Design review of a minibinder against a Leptolinea DUF4180 protein

The target is a DUF4180 domain-containing protein from Leptolinea, possibly just one domain of it.

Target sequence: MEYNIIELGNKRILECLPDGGIISCENDTLDLVGLCGGEQTEIVLLYHTNLHPDFYDLKTGLAGKVMLKLTNYQIRLAAVIPAKLVGTGRFYEMVIETNRRNDFRVYSTRDEALQWIGKL

Starting binder: GPENNTPAQRKAKMAELYDQYKDKIANAKNAADLKVGLGFVAFAARKAGIKLTKKQQERMEELKTKIKKAKPGDVKDLAQEALNEFQAIIDAQ

Structure prediction before any mutation:
Amino acid sequence: MEYNIIELGNKRILECLPDGGIISCENDTLDLVGLCGGEQTEIVLLYHTNLHPDFYDLKTGLAGKVMLKLTNYQIRLAAVIPAKLVGTGRFYEMVIETNRRNDFRVYSTRDEALQWIGKL
Amino acid sequence: GPENNTPAQRKAKMAELYDQYKDKIANAKNAADLKVGLGFVAFAARKAGIKLTKKQQERMEELKTKIKKAKPGDVKDLAQEALNEFQAIIDAQ
């Protein structure tokens, strides 16, 4: 996974590059944990281009496995995903629920995601 | 929280995390995997409530530099150095 480090107030953020790699399994999620350890951060910002298409199909279990792994390692995730990709089905319903929490949130723009991170 | 851990609790937690990550670190295939592996050493120490000594920090920085310069033939030996540092931090508790 290729990434940048962003400083936002007192927050240090691991921002995945949009073309920096794809999370397709739990082992790819574990790689983010290691990179966060090396960069001394617990906050990841990533983009829809970093997520395997199975992430949007809740029946595959990919979204559940990724979110559980990050929660177990106390890593917060902001995902920048266009509304067209979120859709109106079960993935959308999951996003509505998770956006009430502070462990994983989905926003349609980077600026919205950064505004949430700044309030953490 | 981890900041309140006793030395025995720090050692036990770091050893637990060593057992959890050792195979992933050992199986590094390239420099990018080594960077992730060394990151797990730092992550585990923070999770256990361990503040690295100056000597430990220096060894971590030396290993980080070696990883940046790593050739394909160096990967296995550098993965073992990361595991040795992980174990050395446990043993120092």

All structures and binding effects described here come from computer modelling, and none is measured.

Round 1 makes the mutation A88S in the binder's fourth helix, where alanine has no lasting contact with the target. The variant ranks about level with the start, which remains the working design. Serine makes no contact either, so its hydroxyl probably has little bearing on the interface.

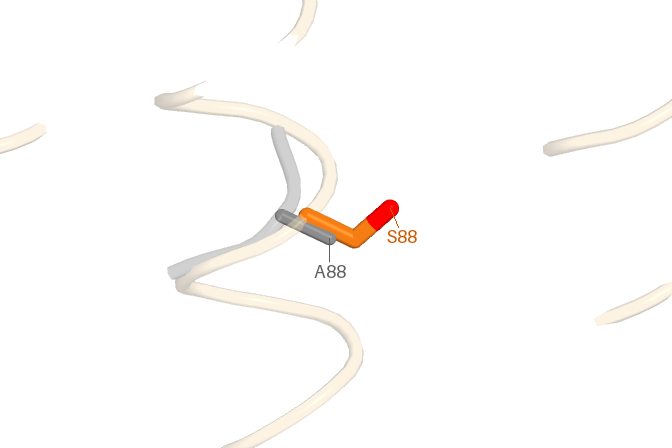
A88S has no target residue near enough to draw; the close-ups show old side chains in gray, new ones in orange and target residues in blue. Dashes in these pictures mark polar contacts in a single prediction; a bond that most other predictions lack is treated as absent in the text.

Round 2 combines K35H and R46E in the second helix. Binder Lys35 hydrogen-bonds to target Tyr3 and lies against both it and Leu35, while binder Arg46 forms a salt bridge with target Glu42. The pair is predicted to weaken binding greatly and is dropped. The model cannot place the variant reliably, so its contacts are unknown. Histidine may lack lysine's reach, and glutamate may repel Glu42, but the effects cannot be separated.

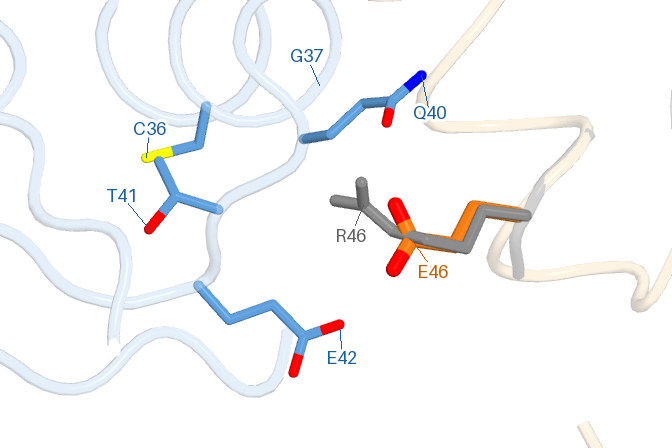
R46E, overlaid on the earlier design's pose, is shown with target Gly37, Gln40, Thr41 and Glu42.

Round 3 tries G39A and F43L on the same helix. Binder Gly39 grazes target Gly34, Gly37 and Gly38, and binder Phe43 rests on target Val33 and Tyr73. This variant ranks far lower and is set aside. Its placement is uncertain. An added methyl could crowd a close approach between the helices, or leucine could cover less of the surface that the ring occupies.

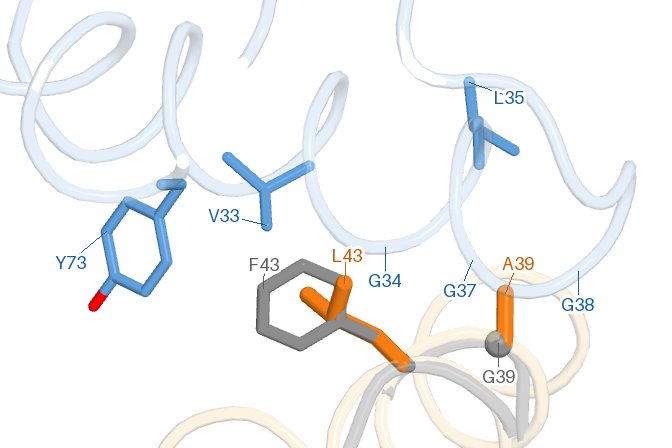
G39A and F43L, overlaid on the earlier pose, appear with target Val33, Gly34, Gly37, Gly38 and Tyr73.

Round 4 tests V36L alone, at a second-helix valine that sits against target Asp31 and Leu35. By the model, the variant is much less likely to bind, so valine stays. No dependable complex emerges. Since both residues are hydrophobic, shape is the likely issue, with the longer leucine fitting poorly where a compact side chain sits.

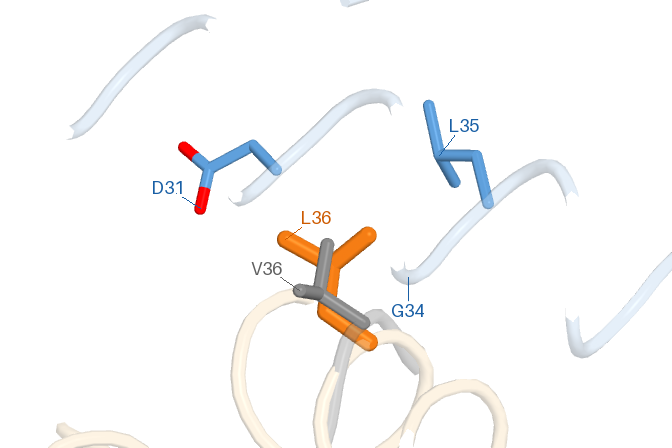
V36L is shown beside target Asp31, Gly34 and Leu35.

Round 5 pairs K24N with G39F. Binder Lys24, on the first helix, hydrogen-bonds to target Asn27, lies along Leu30 and forms a salt bridge with Asp31; binder Gly39 skims the three target glycines. The variant underperforms badly in silico and is discarded. The model gives no trustworthy arrangement. Asparagine lacks lysine's charge and length, and a phenyl ring may not fit at position 39, so either could be responsible.

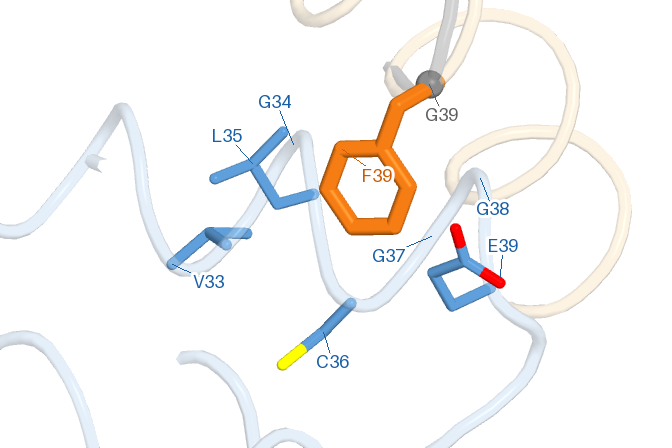
G39F, overlaid on the earlier pose, is shown with target residues Val33 through Glu39.

Round 6 introduces Q20I and V36S. Binder Gln20, on the first helix, hydrogen-bonds to target Tyr73, and binder Val36 contacts target Asp31 and Leu35. Predicted binding is far weaker, and neither mutation is kept. The binding geometry is unresolved. Isoleucine cannot make the side-chain hydrogen bond, and serine offers Leu35 little nonpolar surface; both are plausible costs.

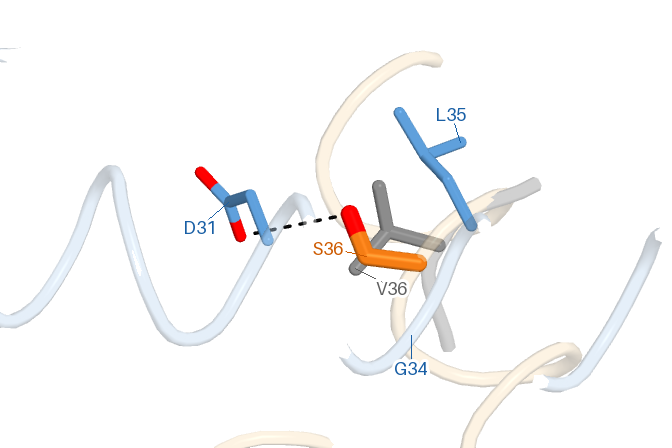
V36S appears with target Asp31, Gly34 and Leu35.

Round 7 makes R46I, replacing the binder arginine that pairs with target Glu42. It ranks far below the working design and is rejected. The model again finds no reliable fit. In this background the loss of the salt bridge may matter, as may placing a beta-branched residue in the helix.

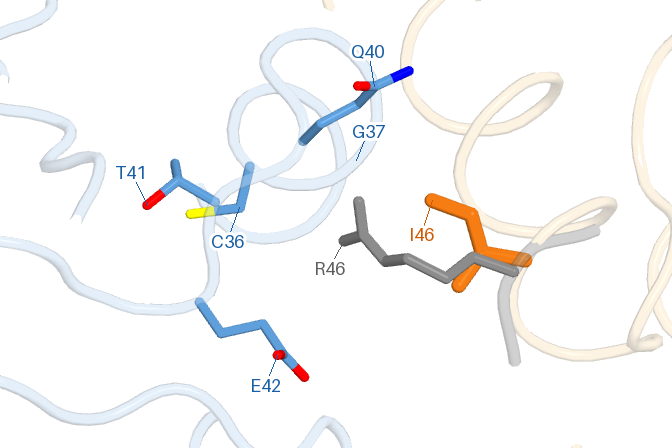
R46I is shown near target Gly37, Gln40, Thr41 and Glu42.

Round 8 brings A15M in the first helix and A88E in the fourth, where neither alanine steadily touches the target. Predicted binding is essentially unchanged, and the working design stands. Both new side chains also stay clear of the target, which probably explains why added bulk and charge are tolerated.

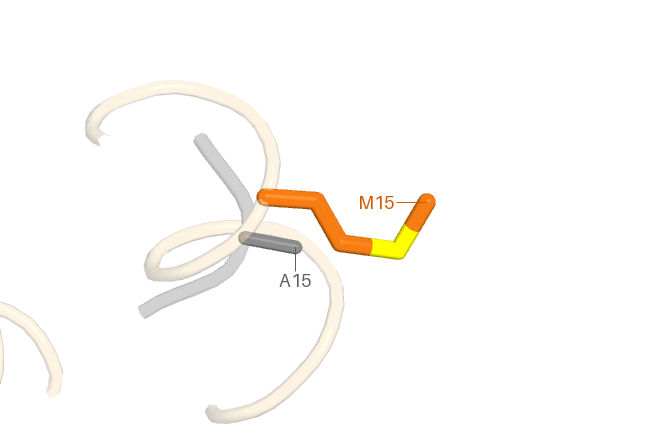
A15M is shown with no target residue in drawing range.

Round 9 tests K24E, reversing the charge of the binder residue that meets target Asn27, Leu30 and Asp31. The mutation is predicted to weaken binding sharply and is not retained. Although the complex cannot be modelled with confidence, the likely cause is that an acid now faces Asp31 in place of its positive partner. As a single change, this points directly to the importance of Lys24.

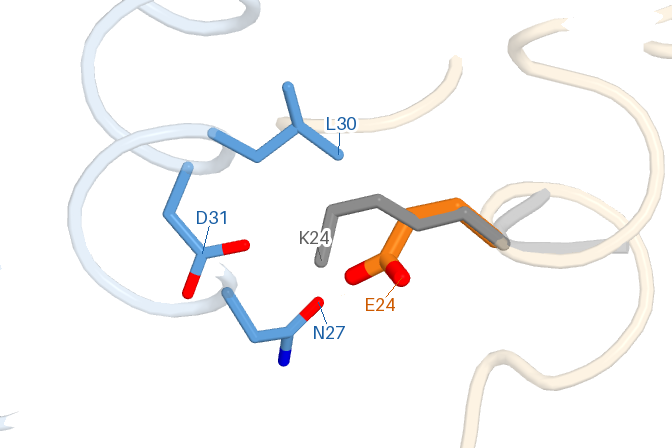
K24E, overlaid on the earlier pose, is shown with target Asn27, Leu30 and Asp31.

Round 10 combines Q20Y and K24V, replacing the binder's hydrogen-bonding partners for target Tyr73 and Asn27. The variant is far less likely to bind, by the model, and the start remains the working design. No clear binding mode is found. Valine cannot pair with target Asp31, which fits the other replacements of Lys24, but the bulky tyrosine may also contribute.

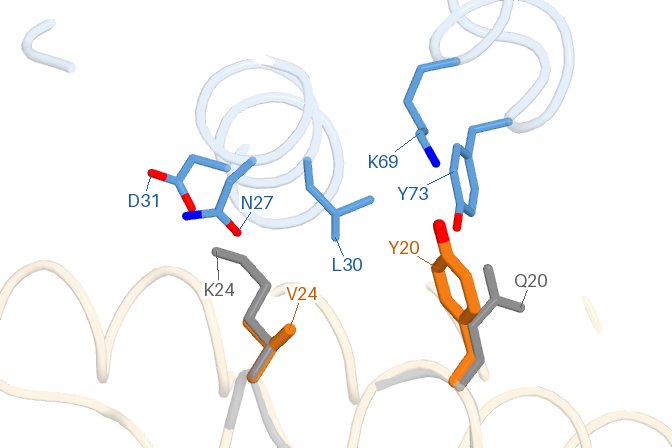
Q20Y and K24V, overlaid on the earlier pose, appear with target Asn27, Leu30, Asp31, Lys69 and Tyr73.

Round 11 makes Q20V and F40T. Binder Gln20 bonds to target Tyr73, while binder Phe40, on the second helix, covers target Leu30, Val33 and Gly34. The variant underperforms in silico and is not adopted. Val20 only brushes Tyr73, and Thr40 scarcely reaches Gly34. Binder Tyr21 gains contact with Leu30 but loses both its packing and its hydrogen bond with Tyr73. Binder Lys24 now lies against Asp31, and binder Lys47 bonds to the Tyr73 backbone. These additions apparently do not offset the thinner packing and lost bonds, though neither mutation can be blamed alone.

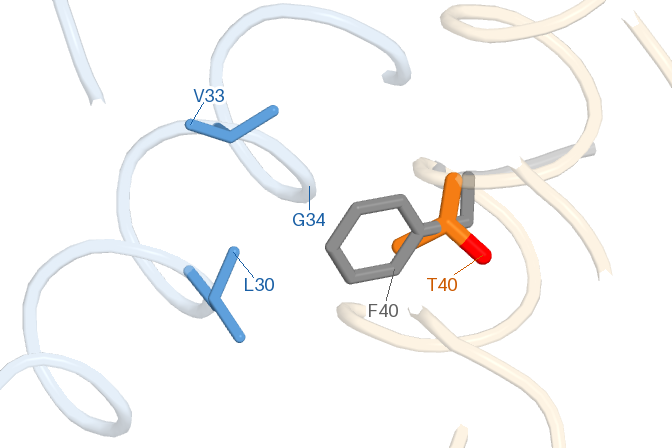
F40T is shown with target Leu30, Val33 and Gly34.

Round 12 tests F40L by itself, replacing the binder ring that spans target Leu30, Val33 and Gly34. The variant is predicted to bind much more tightly and becomes the working design. Leu40 keeps Val33 and Gly34 but gives up Leu30, which binder Tyr21 now contacts. Binder Lys24 settles against target Asn27 and adds a hydrogen bond to its backbone. Leucine probably lets the first helix seat better while still filling a hydrophobic space that threonine leaves largely empty.

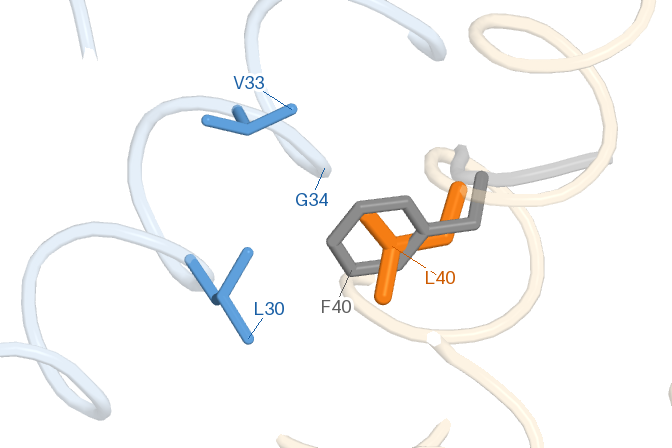
F40L is shown with target Leu30, Val33 and Gly34.

Round 13 adds R46L and K47W to the Leu40 design. On the binder's second helix, Arg46 pairs with target Glu42 and Lys47 hydrogen-bonds to target Gln74. The ranking hardly moves, so neither is carried forward. Leu46 has no lasting contact, while Trp47 lies across target Asn72, Tyr73 and Gln74. Packing is lost between binder Tyr21 and target Tyr73, binder Lys24 and target Asn27, and binder Phe43 and target Gly37. The tryptophan may offset these losses, or Leu40 may make the salt bridge dispensable. Either way, Arg46 is not required in every setting.

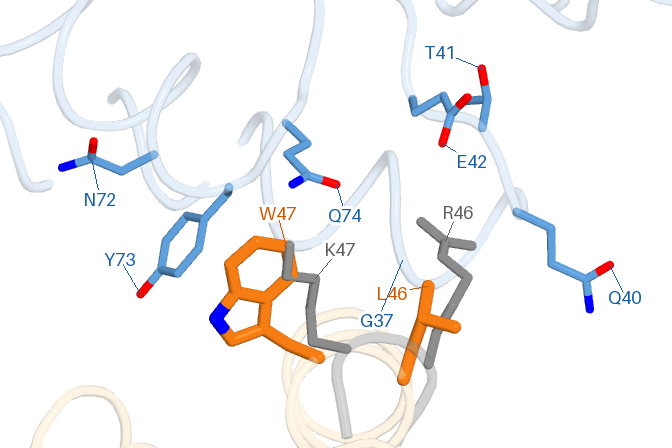
R46L and K47W appear with target Glu42, Asn72, Tyr73 and Gln74.

Round 14 makes T65G in the binder's third helix, at a threonine with no regular target contact. The variant performs about equally in silico, and threonine is retained. Glycine makes no contact either. It often destabilizes helices, but no such cost shows in this binding prediction.

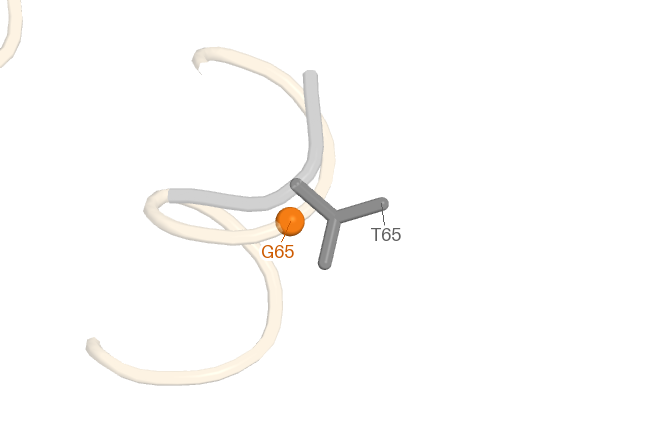
T65G is shown with no target residue close enough to include.

Round 15 combines K24E and V36I. Binder Lys24 now has two hydrogen bonds to target Asn27, packing against Asn27 and Leu30, and the Asp31 salt bridge; binder Val36 touches target Asp31 and Leu35. The variant ranks far lower and is dropped. The model cannot settle on a complex. K24E was very costly alone in the starting design and could explain this result, leaving the effect of isoleucine unknown.

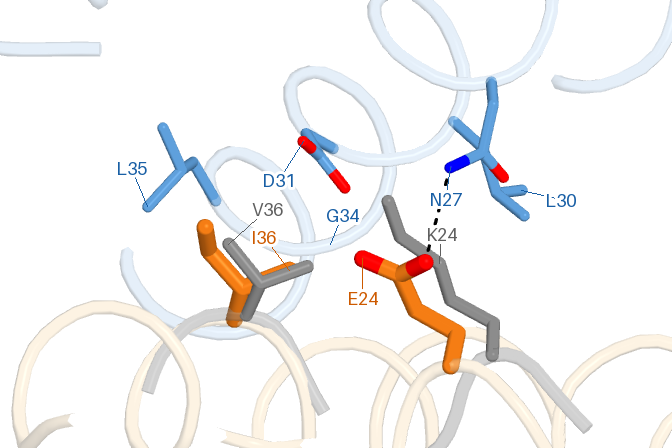
K24E and V36I appear with target Asn27, Leu30, Asp31, Gly34 and Leu35.

Round 16 makes T6N and Y21F. Binder Thr6 lies in a loop with no steady target contact, while binder Tyr21 sits against target Leu30 and Tyr73 and hydrogen-bonds to the latter. The variant outperforms the working design in silico and replaces it. Asn6 stays off the target, Phe21 keeps both packing partners without the hydrogen bond, and binder Lys47 gains a salt bridge with target Glu42. A purely nonpolar ring may suit this patch better, but neither mutation is tested alone, so the credit belongs to the pair.

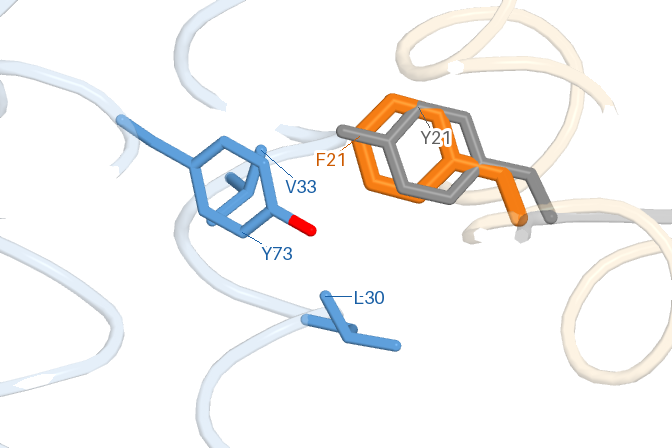
Y21F is shown with target Leu30, Val33 and Tyr73.

The best design overall carries T6N, Y21F and F40L. It ranks far higher than the start, and its interface is predicted with confidence.

Final binder: GPENNNPAQRKAKMAELYDQFKDKIANAKNAADLKVGLGLVAFAARKAGIKLTKKQQERMEELKTKIKKAKPGDVKDLAQEALNEFQAIIDAQ

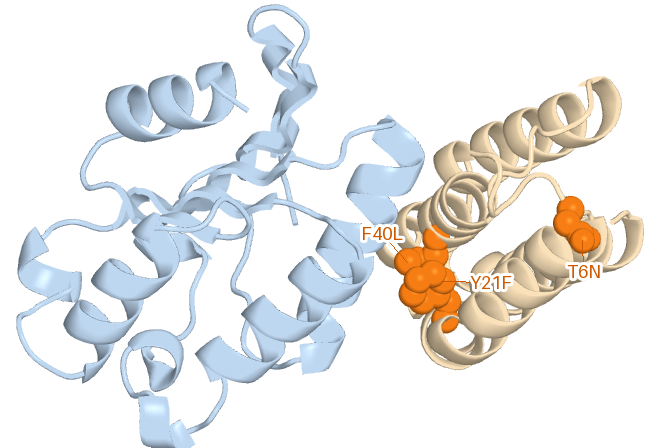
The final complex shows the target in pale blue, the binder in pale orange and the side chains that differ from the start as orange spheres.

The predictions favor a binder whose first two helices fit hydrophobic side chains closely to target Leu30, Val33, Gly34, Leu35 and Tyr73. The best-supported choices on the binder are leucine rather than phenylalanine at 40, compact valine rather than leucine at 36, and lysine at 24 for target Asn27 and Asp31. Aromatic rings at binder positions 21 and 43 and glycine at 39 also look favorable, though that evidence comes from paired mutations.

Around this core, the favored design places binder Gln20 by target Tyr73, binder Lys35 by target Tyr3 and Leu35, and binder Arg46 and Lys47 by target Glu42, with Lys47 also reaching Gln74. That last edge tolerates a leucine and tryptophan pair once Leu40 is present. The predictions argue against an acid at binder position 24, a longer side chain at 36 and isoleucine at 46, and less firmly against bulk at 39 or a small polar residue at 40. The changes tried at positions 15, 65 and 88, away from the target, offer no predicted gain.